# A Helical Minibinder Against a FadR-Family Regulator

The starting design is an 80-residue minibinder that rests two helices against a FadR-family DNA-binding transcriptional regulator from Bacillaceae. All structures and binding effects here are computed predictions, not laboratory observations.

Target sequence: MKKNAEKKVAQKSEIIDIIVECLSAKKYLPSEKELTERLGVSRPVLRELLSEFEASGIIVPTQGRGREVKFPDVSNSILGGWNILLRARPASLLELLEVRYNLERGFLPSAIEALTLEDLQMMRDLVNRMEAKAQRKQLFKEEDQLFHRILYSRTKNLVLDQLLHAFWELFEQKSELHHSANLAQAAELHHQLYQAILTENTEEAEKLLKLQFHDVRQRIVNMMKSNQN

Starting binder: MDAFEELIDDFERLLEFLDDLDEEEQEMVLRFIMRRIFRYMDRRRDRGGDDDDDDIEEARKMLKIVIKLDKEVRRRMRRR

The predicted pose of the binder on its target:
């Protein structure tokens, strides 16, 4: 029992080393024949060992060319775990929002500093779209999502990018959270945030971000009240 | 003269963007561009204290673009 667990850990560690080599140089894993010989395992055992890396997207099968190695992105695994957590413990949505807020707030000054004029032009266009949709009483989910993705797009922090992607995908899936009671006010808040960003008024930008998260928090609280038995 | 063509394209795109904005926001955009020019010049000074003739000339070109933008924006606002 202990011997099999140690053997499996060692085999997995060697696969990880091979993956890291491929990220640096090759793009493709060695053939299954080479891997079975190198690891001392059968093909079925090899495929079992590789399956978690295929599930996470690190290894992608190709027709006739073997397995391509992609740079690691853990956002889907994180999202999968959080979806299970929320089914078991719905109140954790508030905890997830709190972590997301502090993460976004903490990186906001450096995110603003790194934005380009082209980024700001795109964000201004999104604000125009939000205002127009609010006037027609239409939700602007896609514009809101893209506005915030652009805002944090220049941090040059891969770990942050993957964490934020998982958070944003999670909250996008919660359709109840996109029904703002006052769309005109929500659009105006984005316009004010854009102007704070444009003028690099970090203090005002943090205040406006906090207001956006407070609005989301209130909607979560209201959703939980509606769902209680 | 690919660089010359790129400069003209960027300038007209900036003018089109600015035309859709009110006067207050136009000024915010111009001030943003100025802050980024000065920040770029400060970073070059901090990084090595290397006053390369090419660096100074690039900063002058950027300033000329901002001045032209400001003049053109003010001209278009007066026509309204």
């Amino acid at each position: 029992m202990k011997k099999n667990a140690e053997k499996k850990v060692a085999q997995k560690s060697e696969i990880i080393d091979i993956i890291v080599e491929c990220l640096s140089a090759k793009k493709y894993l060695p053939s299954e024949k080479e891997l079975t010989e190198r690891l001392g395992v059968s093909r079925p055992v090899l495929r079992e060992l590789l399956s978690e890396f295929e599930a996470s997207g690190i290894i992608v099968p190709t027709q006739g060319r073997g397995r391509e190695v992609k740079f690691p992105d853990v956002s889907n695994s994180i999202l999968g775990g959080w979806n299970i957590l929320l089914r078991a413990r719905p109140a954790s949505l508030l905890e997830l929002l709190e972590v997301r807020y502090n993460l976004e707030r903490g990186f906001l000054p450096s995110a603003i500093e790194a934005l380009t004029l082209e980024d700001l032009q795109m964000m201004r266009d999104l604000v125009n779209r939000m205002e127009a949709k609010a006037q027609r009483k239409q939700l602007f989910k896609e514009e809101d999502q893209l506005f915030h993705r652009i805002l944090y797009s220049r941090t040059k922090n891969l770990v942050l990018d993957q964490l934020l992607h998982a958070f944003w995908e999670l909250f996008e899936q919660k359709s109840e959270l996109h029904h703002s009671a006052n769309l005109a006010q929500a659009a105006e808040l984005h316009h004010q945030l854009y102007q704070a960003i444009l003028t690099e008024n970090t203090e005002e930008a943090e205040k406006l971000l906090k207001l956006q998260f407070h609005d989301v928090r209130q909607r979560i609280v209201n959703m939980m009240k509606s769902n209680q038995n | 003269m690919d660089a010359f063509e790129e400069l003209i394209d960027d300038f007209e795109r900036l003018l089109e963007f600015l035309d859709d904005l009110d006067e207050e926001e136009q000024e915010m955009v111009l001030r943003f561009i100025m802050r980024r020019i000065f920040r770029y010049m400060d970073r070059r000074r901090d990084r090595g204290g290397d006053d390369d003739d090419d660096d100074i000339e690039e900063a002058r070109k950027m300033l000329k673009i901002v001045i032209k933008l400001d003049k053109e924006v003010r001209r278009r606002m007066r026509r309204r």

Residues numbered above 100 belong to the target, and all others named here belong to the binder.

Binder helix 2 supplies most of the interface. Its Phe32 nestles among target Thr116, Leu117, Leu120 and Leu198, flanked by Met28, Val29 and Ile33. Farther along, Arg35, Arg36, Arg39 and Arg43 face an acidic patch formed by target Glu113 and Glu200, while Glu25 pairs with target Arg124 at the opposite end. From helix 1, Leu14 touches Leu117, and Phe17 lies against Gln121 and Arg124.

Each candidate is made from, and compared with, the current lead, the best design so far.

## Helix 1 and its neighbours on helix 2

Problem: What does Asp10Asn + Phe17Met do to the starting design?

Solution: Predicted affinity falls. Position 10 has no steady target contact either way. Met17 keeps Gln121 but loses Arg124, and Glu25 also stops resting against that arginine. A flexible methionine may cover this surface less well than a broad ring.

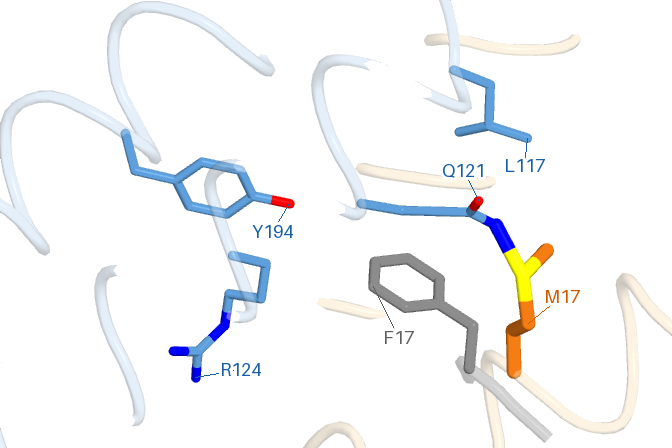
Phe17Met near target Gln121 and Arg124, with the old side chain gray, the new one orange and target residues blue. Each close-up shows one of several predicted models, with close polar atoms joined by dashes; the text counts only contacts that most of the models share.

Problem: How does Arg13Val + Arg36Lys fare?

Solution: The pair is expected to hurt. Position 13 only grazes Gln121 in both designs. Arg36 hydrogen-bonds to the backbone of Ile112, Glu113 and Leu115 and forms a salt bridge with Glu200, whereas lysine loses Ile112 and Glu200. Its single amino group probably cannot span what arginine's branched tip does.

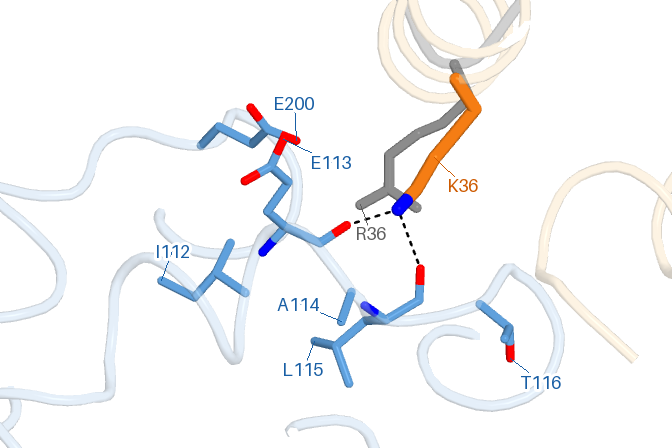
Arg36Lys beside target Ile112, Glu113, Leu115 and Glu200.

Problem: What follows from Phe17Tyr + Ile33Asn?

Solution: Predicted affinity is far lower, and the binder cannot be placed reliably. The original residues touch Gln121 and Arg124 (Phe17) and Leu117 (Ile33). Both swaps add polar groups that may be costly to bury, but their effects cannot be separated.

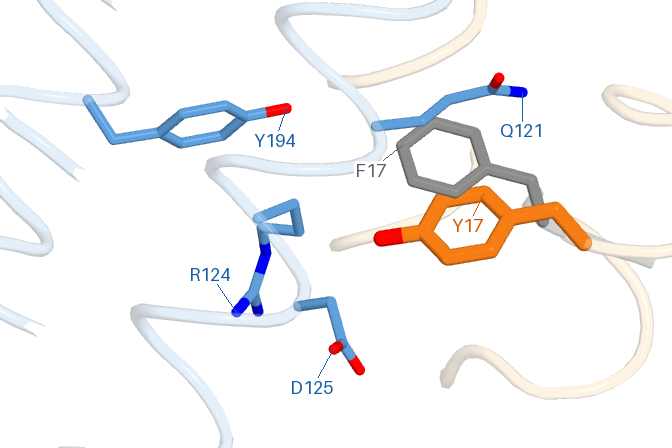
Phe17Tyr laid onto the earlier design's pose, near target Gln121, Arg124 and Asp125.

Problem: How does Phe17Arg + Arg36Val compare with the current lead?

Solution: It is predicted to be strongly deleterious, and its bound arrangement is uncertain. Arg17 would bring positive charge toward target Arg124, while valine can supply neither the hydrogen bonds nor the salt bridge of Arg36. Either could contribute.

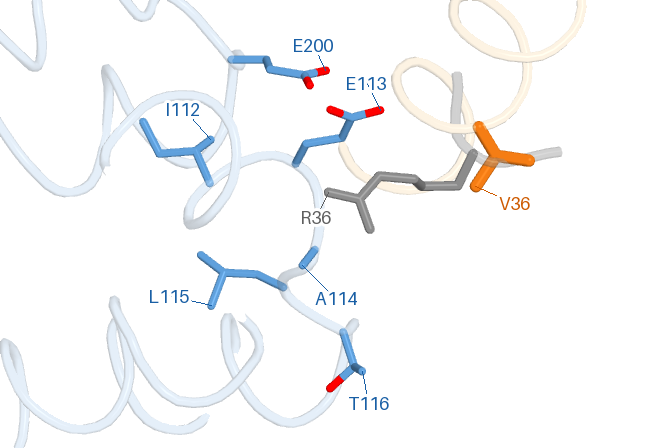
Arg36Val with target Ile112, Glu113, Leu115 and Glu200.

Problem: What is expected of Glu25Gln + Phe32Trp, both on helix 2?

Solution: Predicted affinity falls steeply, leaving no dependable model of the complex. Glutamine lacks the charge that pairs with Arg124, and tryptophan may be too bulky for the space among Leu117, Leu120 and Leu198.

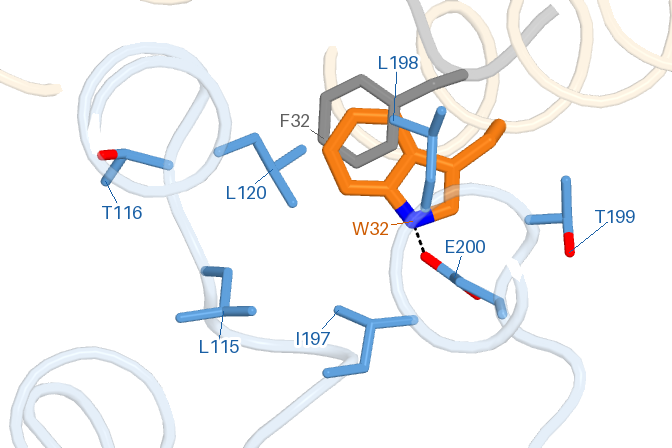
Phe32Trp among target Thr116, Leu120 and Leu198.

Problem: What effect does Glu25Asp + Arg43Lys have?

Solution: It is predicted to be very damaging. Glu25 and Arg43 form salt bridges with Arg124 and Glu113, respectively, at opposite ends of the interface. Both swaps preserve charge, so reach and shape may matter, though the new placement is too uncertain to confirm this.

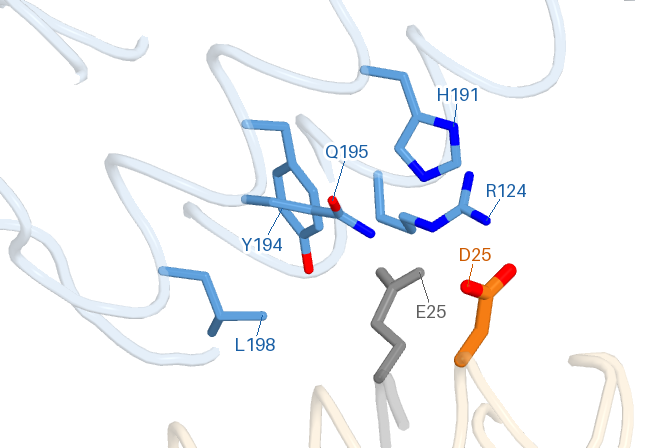
Glu25Asp laid onto the earlier design's pose, near target Arg124 and Tyr194.

Problem: Where does Phe17Tyr + Arg36Met stand?

Solution: Its predicted affinity is much lower, with no trustworthy docked position. Methionine is long but cannot replace Arg36 as a hydrogen-bond donor to the target backbone or as a partner for Glu200. The hydroxyl added to the ring near Gln121 may share responsibility.

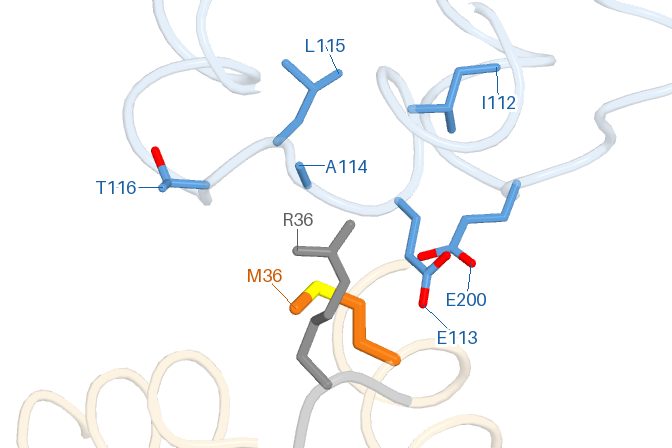
Arg36Met facing target Ile112, Glu113, Leu115 and Glu200.

Problem: What happens with Leu14Phe + Leu18Arg, both on helix 1?

Solution: Predicted affinity rises greatly, and this candidate becomes the current lead, carrying both swaps forward. Phe14 only brushes Leu117, which Leu14 rested against, and position 18 has no steady target contact before or after. Elsewhere, Asp10 now meets Leu117 and hydrogen-bonds to its backbone. However, Asp9 nears the like-charged Glu118, Phe17 loses Arg124, Ile33 loses Leu117, and Arg36 loses Ile112. Helix 1 may settle differently, but the contacts do not explain so large a gain.

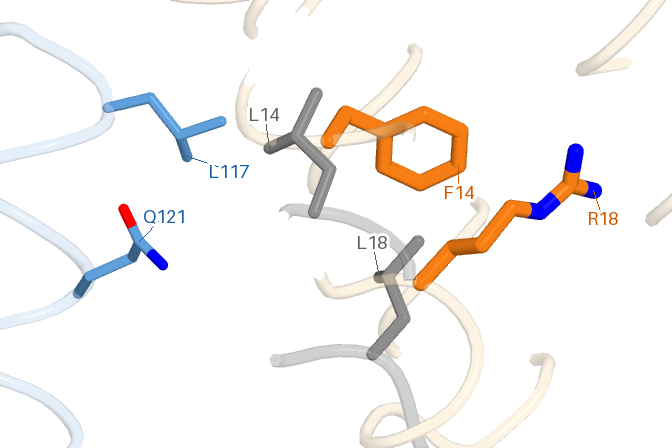
Leu14Phe + Leu18Arg with target Leu117 and Gln121.

## The acidic patch and the hydrophobic centre

Problem: What does Phe17Lys + Arg35Tyr do to the current lead?

Solution: The combination is predicted to be deleterious. Lys17 gives up the ring's contacts with Leu117 and Gln121. Tyr35 still touches Thr199 but lacks arginine's hydrogen bond to the Leu198 backbone and its salt bridge with Glu200. The binder shifts, perhaps because both helices lose support, and Asp10 loses its hydrogen bond.

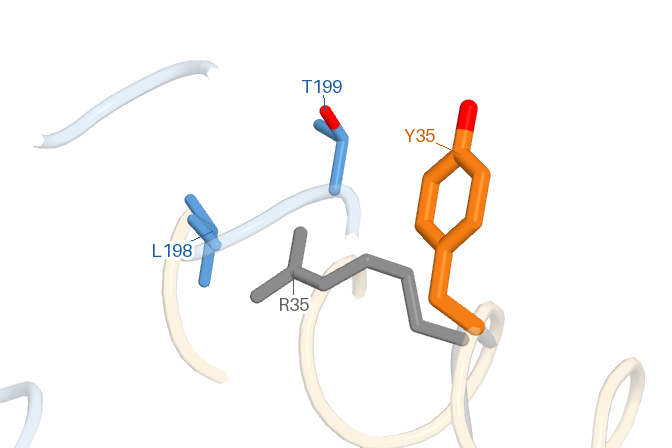
Arg35Tyr near target Leu198 and Thr199, with the old binder laid onto the new pose.

Problem: How does Phe32Ile + Arg39Leu perform?

Solution: It is expected to hurt badly, and no reliable binding position emerges. The smaller, branched isoleucine may underfill the ring's place against Thr116, Leu117 and Leu120. Leucine cannot reproduce the salt bridges from Arg39 to Glu113 and Glu200.

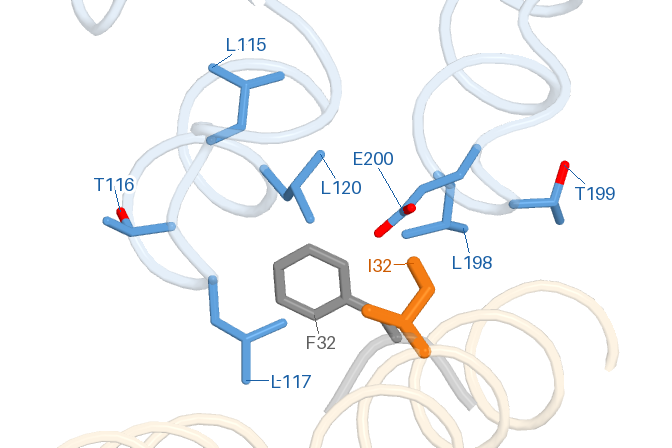
Phe32Ile among target Thr116, Leu117, Leu120 and Leu198.

Problem: What comes of Asp10Lys + Phe32Asp?

Solution: Predicted affinity falls sharply, and the complex is poorly defined. Asp32 would put a charge among the target's leucines, where shedding water is likely to be costly. Lys10 may also disrupt the hydrogen bond to the Leu117 backbone.

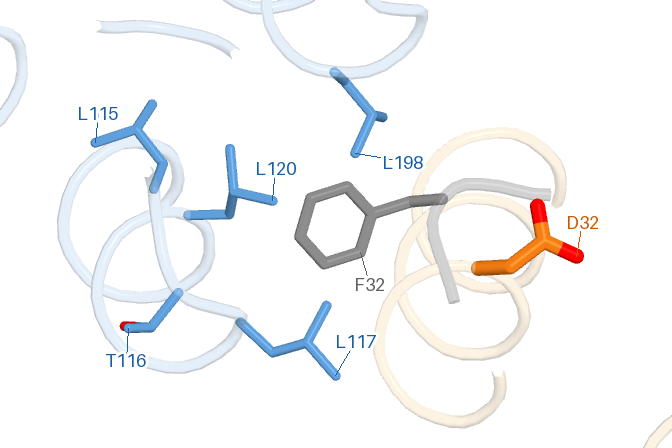
Phe32Asp beside target Leu117, Leu120 and Leu198.

Problem: How does Arg13Val + Arg39Glu turn out?

Solution: It is predicted to be highly damaging. Val13 trades a salt bridge with Glu118 and a hydrogen bond to Gln121 for close contact with Leu117 and Glu118. Glu39 puts negative charge beside Glu113 and Glu200, the former partners of Arg39. Repulsion is the likelier cause, although neither swap is tested alone.

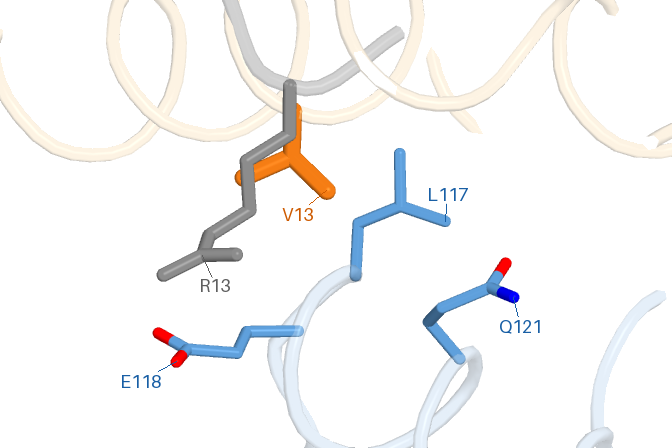
Arg13Val near target Leu117, Glu118 and Gln121.

Problem: What is the outcome of Glu6Leu + Arg39Gln?

Solution: Predicted affinity is lower. Either residue at position 6 only skims Thr116. Gln39 hardly reaches Glu113 and Glu200 and forms no salt bridges, though Arg36 picks up bonds to both. The penalty is milder than in the Glu39 candidate, as might be expected when a charge is removed instead of reversed.

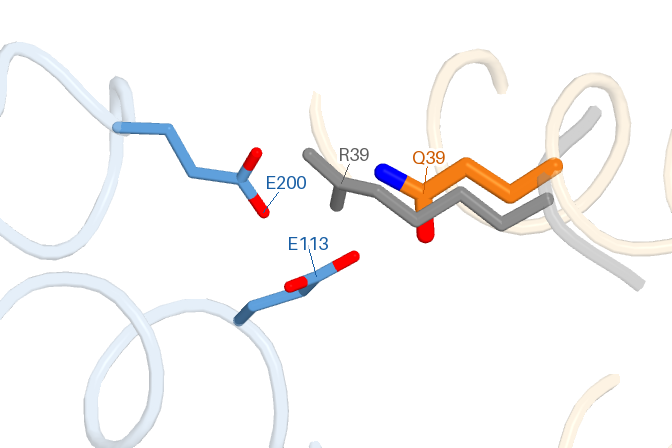
Arg39Gln with target Glu113 and Glu200.

Problem: What does Arg13Ala + Arg35Asn bring?

Solution: These swaps are expected to hurt. Ala13 loses the bonds to Glu118 and Gln121 and makes only glancing contact. Asn35 loses Leu198, Thr199 and Glu200, probably because it is short and uncharged. Arg36 gains bonds to Ile112, Glu113 and Glu200, apparently without making up the difference.

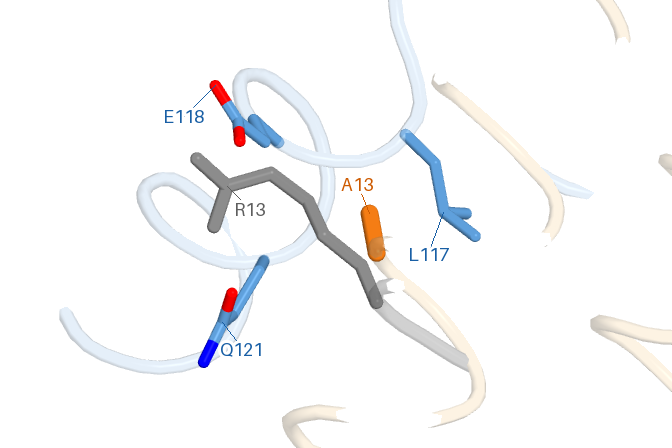
Arg13Ala beside target Leu117, Glu118 and Gln121.

Problem: How does Phe14Tyr + Arg35Asp compare?

Solution: Predicted affinity falls. Tyr14, like phenylalanine, only grazes Leu117, while Asp35 keeps none of arginine's contacts with Leu198, Thr199 or Glu200. The Tyr35, Asn35 and Asp35 candidates together suggest that arginine's reach and charge suit this site, though each carries a second swap.

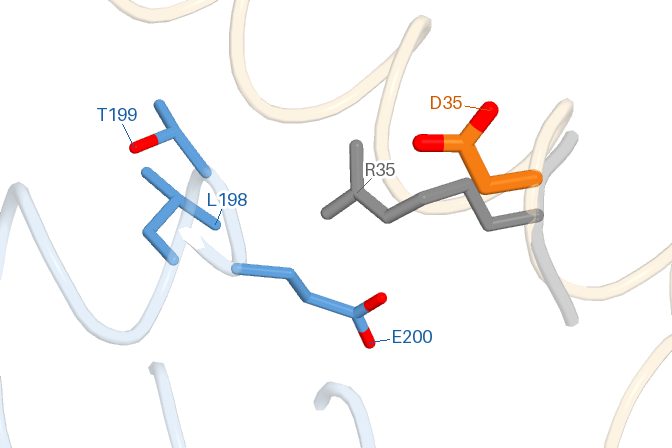
Arg35Asp near target Leu198, Thr199 and Glu200.

## Around target Leu117 and Gln121

Problem: What results from Phe17Tyr + Arg39Glu?

Solution: The pair is predicted to be severely deleterious. Tyr17 keeps Gln121, leaves Leu117 and hydrogen-bonds to Asp125, while Asp10 loses its bond to the target backbone. Glu39 again replaces salt bridges with like charge beside Glu113 and Glu200, which plausibly outweighs any value in the new hydrogen bond.

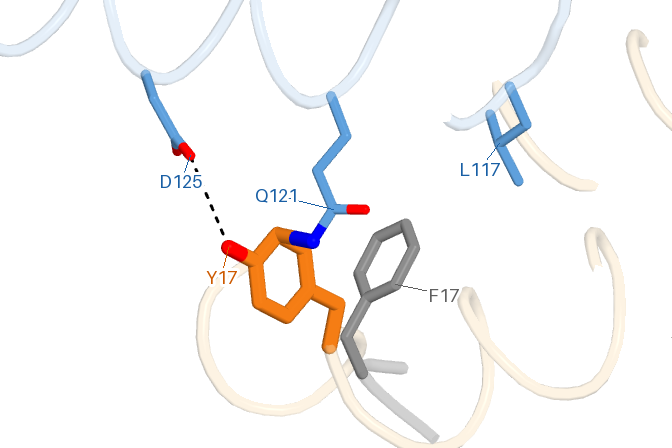
Phe17Tyr with target Leu117, Gln121 and Asp125.

Problem: How does Asp10Asn + Arg13Val fare?

Solution: It is predicted to be advantageous and becomes the current lead, keeping both swaps. Asn10 preserves the contact and backbone hydrogen bond with Leu117. Val13 gives up arginine's bonds to Glu118 and Gln121 and lies against Leu117 and Glu118. Asp9 no longer sits near Glu118, Glu6 meets Thr116, Ile33 regains Leu117, and Arg36 regains Ile112, although Phe32 leaves Thr116 and Glu25 fits less closely against Arg124.

Less repulsion and better cover for Leu117 may explain the gain. Each swap appears earlier in a losing candidate, so a pair's outcome need not apply to each member.

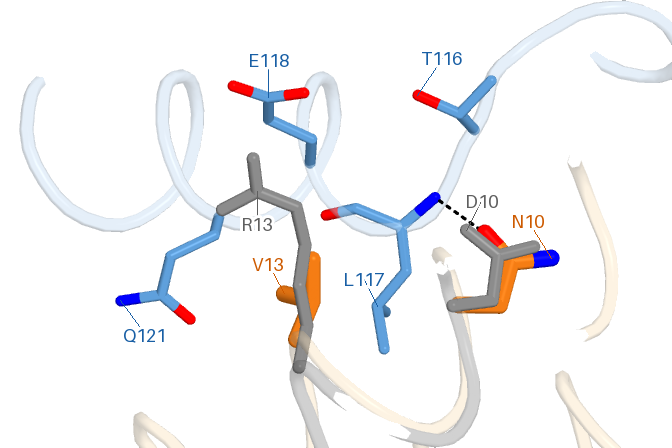
Asp10Asn + Arg13Val near target Thr116, Leu117, Glu118 and Gln121.

Problem: What is expected of Val29Trp + Arg39His?

Solution: It is predicted to be roughly neutral, so the current lead stays. Trp29 retains valine's contacts with Leu117 and Leu198, adds Gln121 and hydrogen-bonds to Tyr194, as Glu25 now does too. His39 loses arginine's salt bridge and backbone hydrogen bond with Glu113 and only brushes Glu200. A gain at one site may offset a loss at the other.

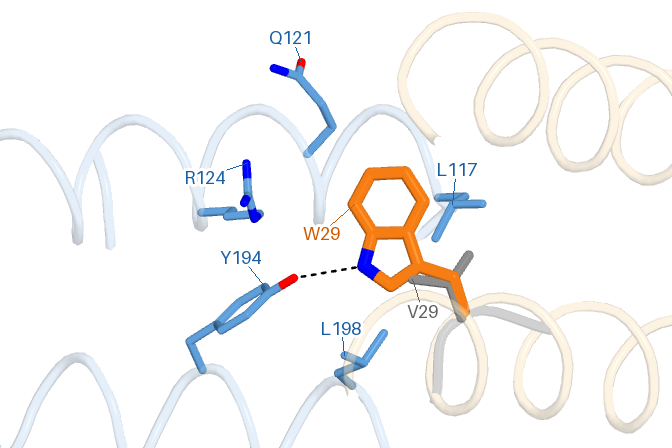
Val29Trp among target Leu117, Gln121, Tyr194 and Leu198.

## The whole interface

The best design overall carries Asp10Asn + Arg13Val + Leu14Phe + Leu18Arg. Its predicted affinity is far higher than that of the starting design, and its interface is modelled with confidence.

Final binder: MDAFEELIDNFEVFLEFRDDLDEEEQEMVLRFIMRRIFRYMDRRRDRGGDDDDDDIEEARKMLKIVIKLDKEVRRRMRRR

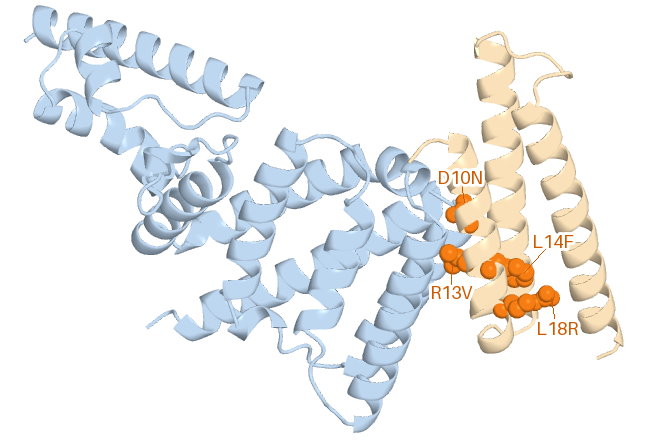
The final complex, with the target pale blue, the binder pale orange and side chains that differ from the start as orange spheres.

The predictions favor a hydrophobic centre over target Leu117, Leu120 and Leu198, built on Phe32 with Met28, Val29 and Ile33 around it. Beside it, they favor long, positive hydrogen-bond donors: Arg35, Arg36 and Arg39 engage both the acidic patch and the target backbone, and Arg43 pairs with Glu113. At the other end, Glu25 supplies a negative partner for Arg124.

On helix 1, they favor Phe17 against Gln121, with neutral, polar Asn10 and compact, nonpolar Val13 at Leu117. Phe14 and Arg18 are favored as a pair despite little direct contact.

Because every swap comes paired, the cautions for single positions are inferences. The predictions argue against acidic residues at 35 or 39, replacing phenylalanine at 17 or 32, and giving up the helix 2 arginines' bonds without compensation. They also warn against assuming that a swap at 25, 36 or 43 is safe just because it keeps the charge.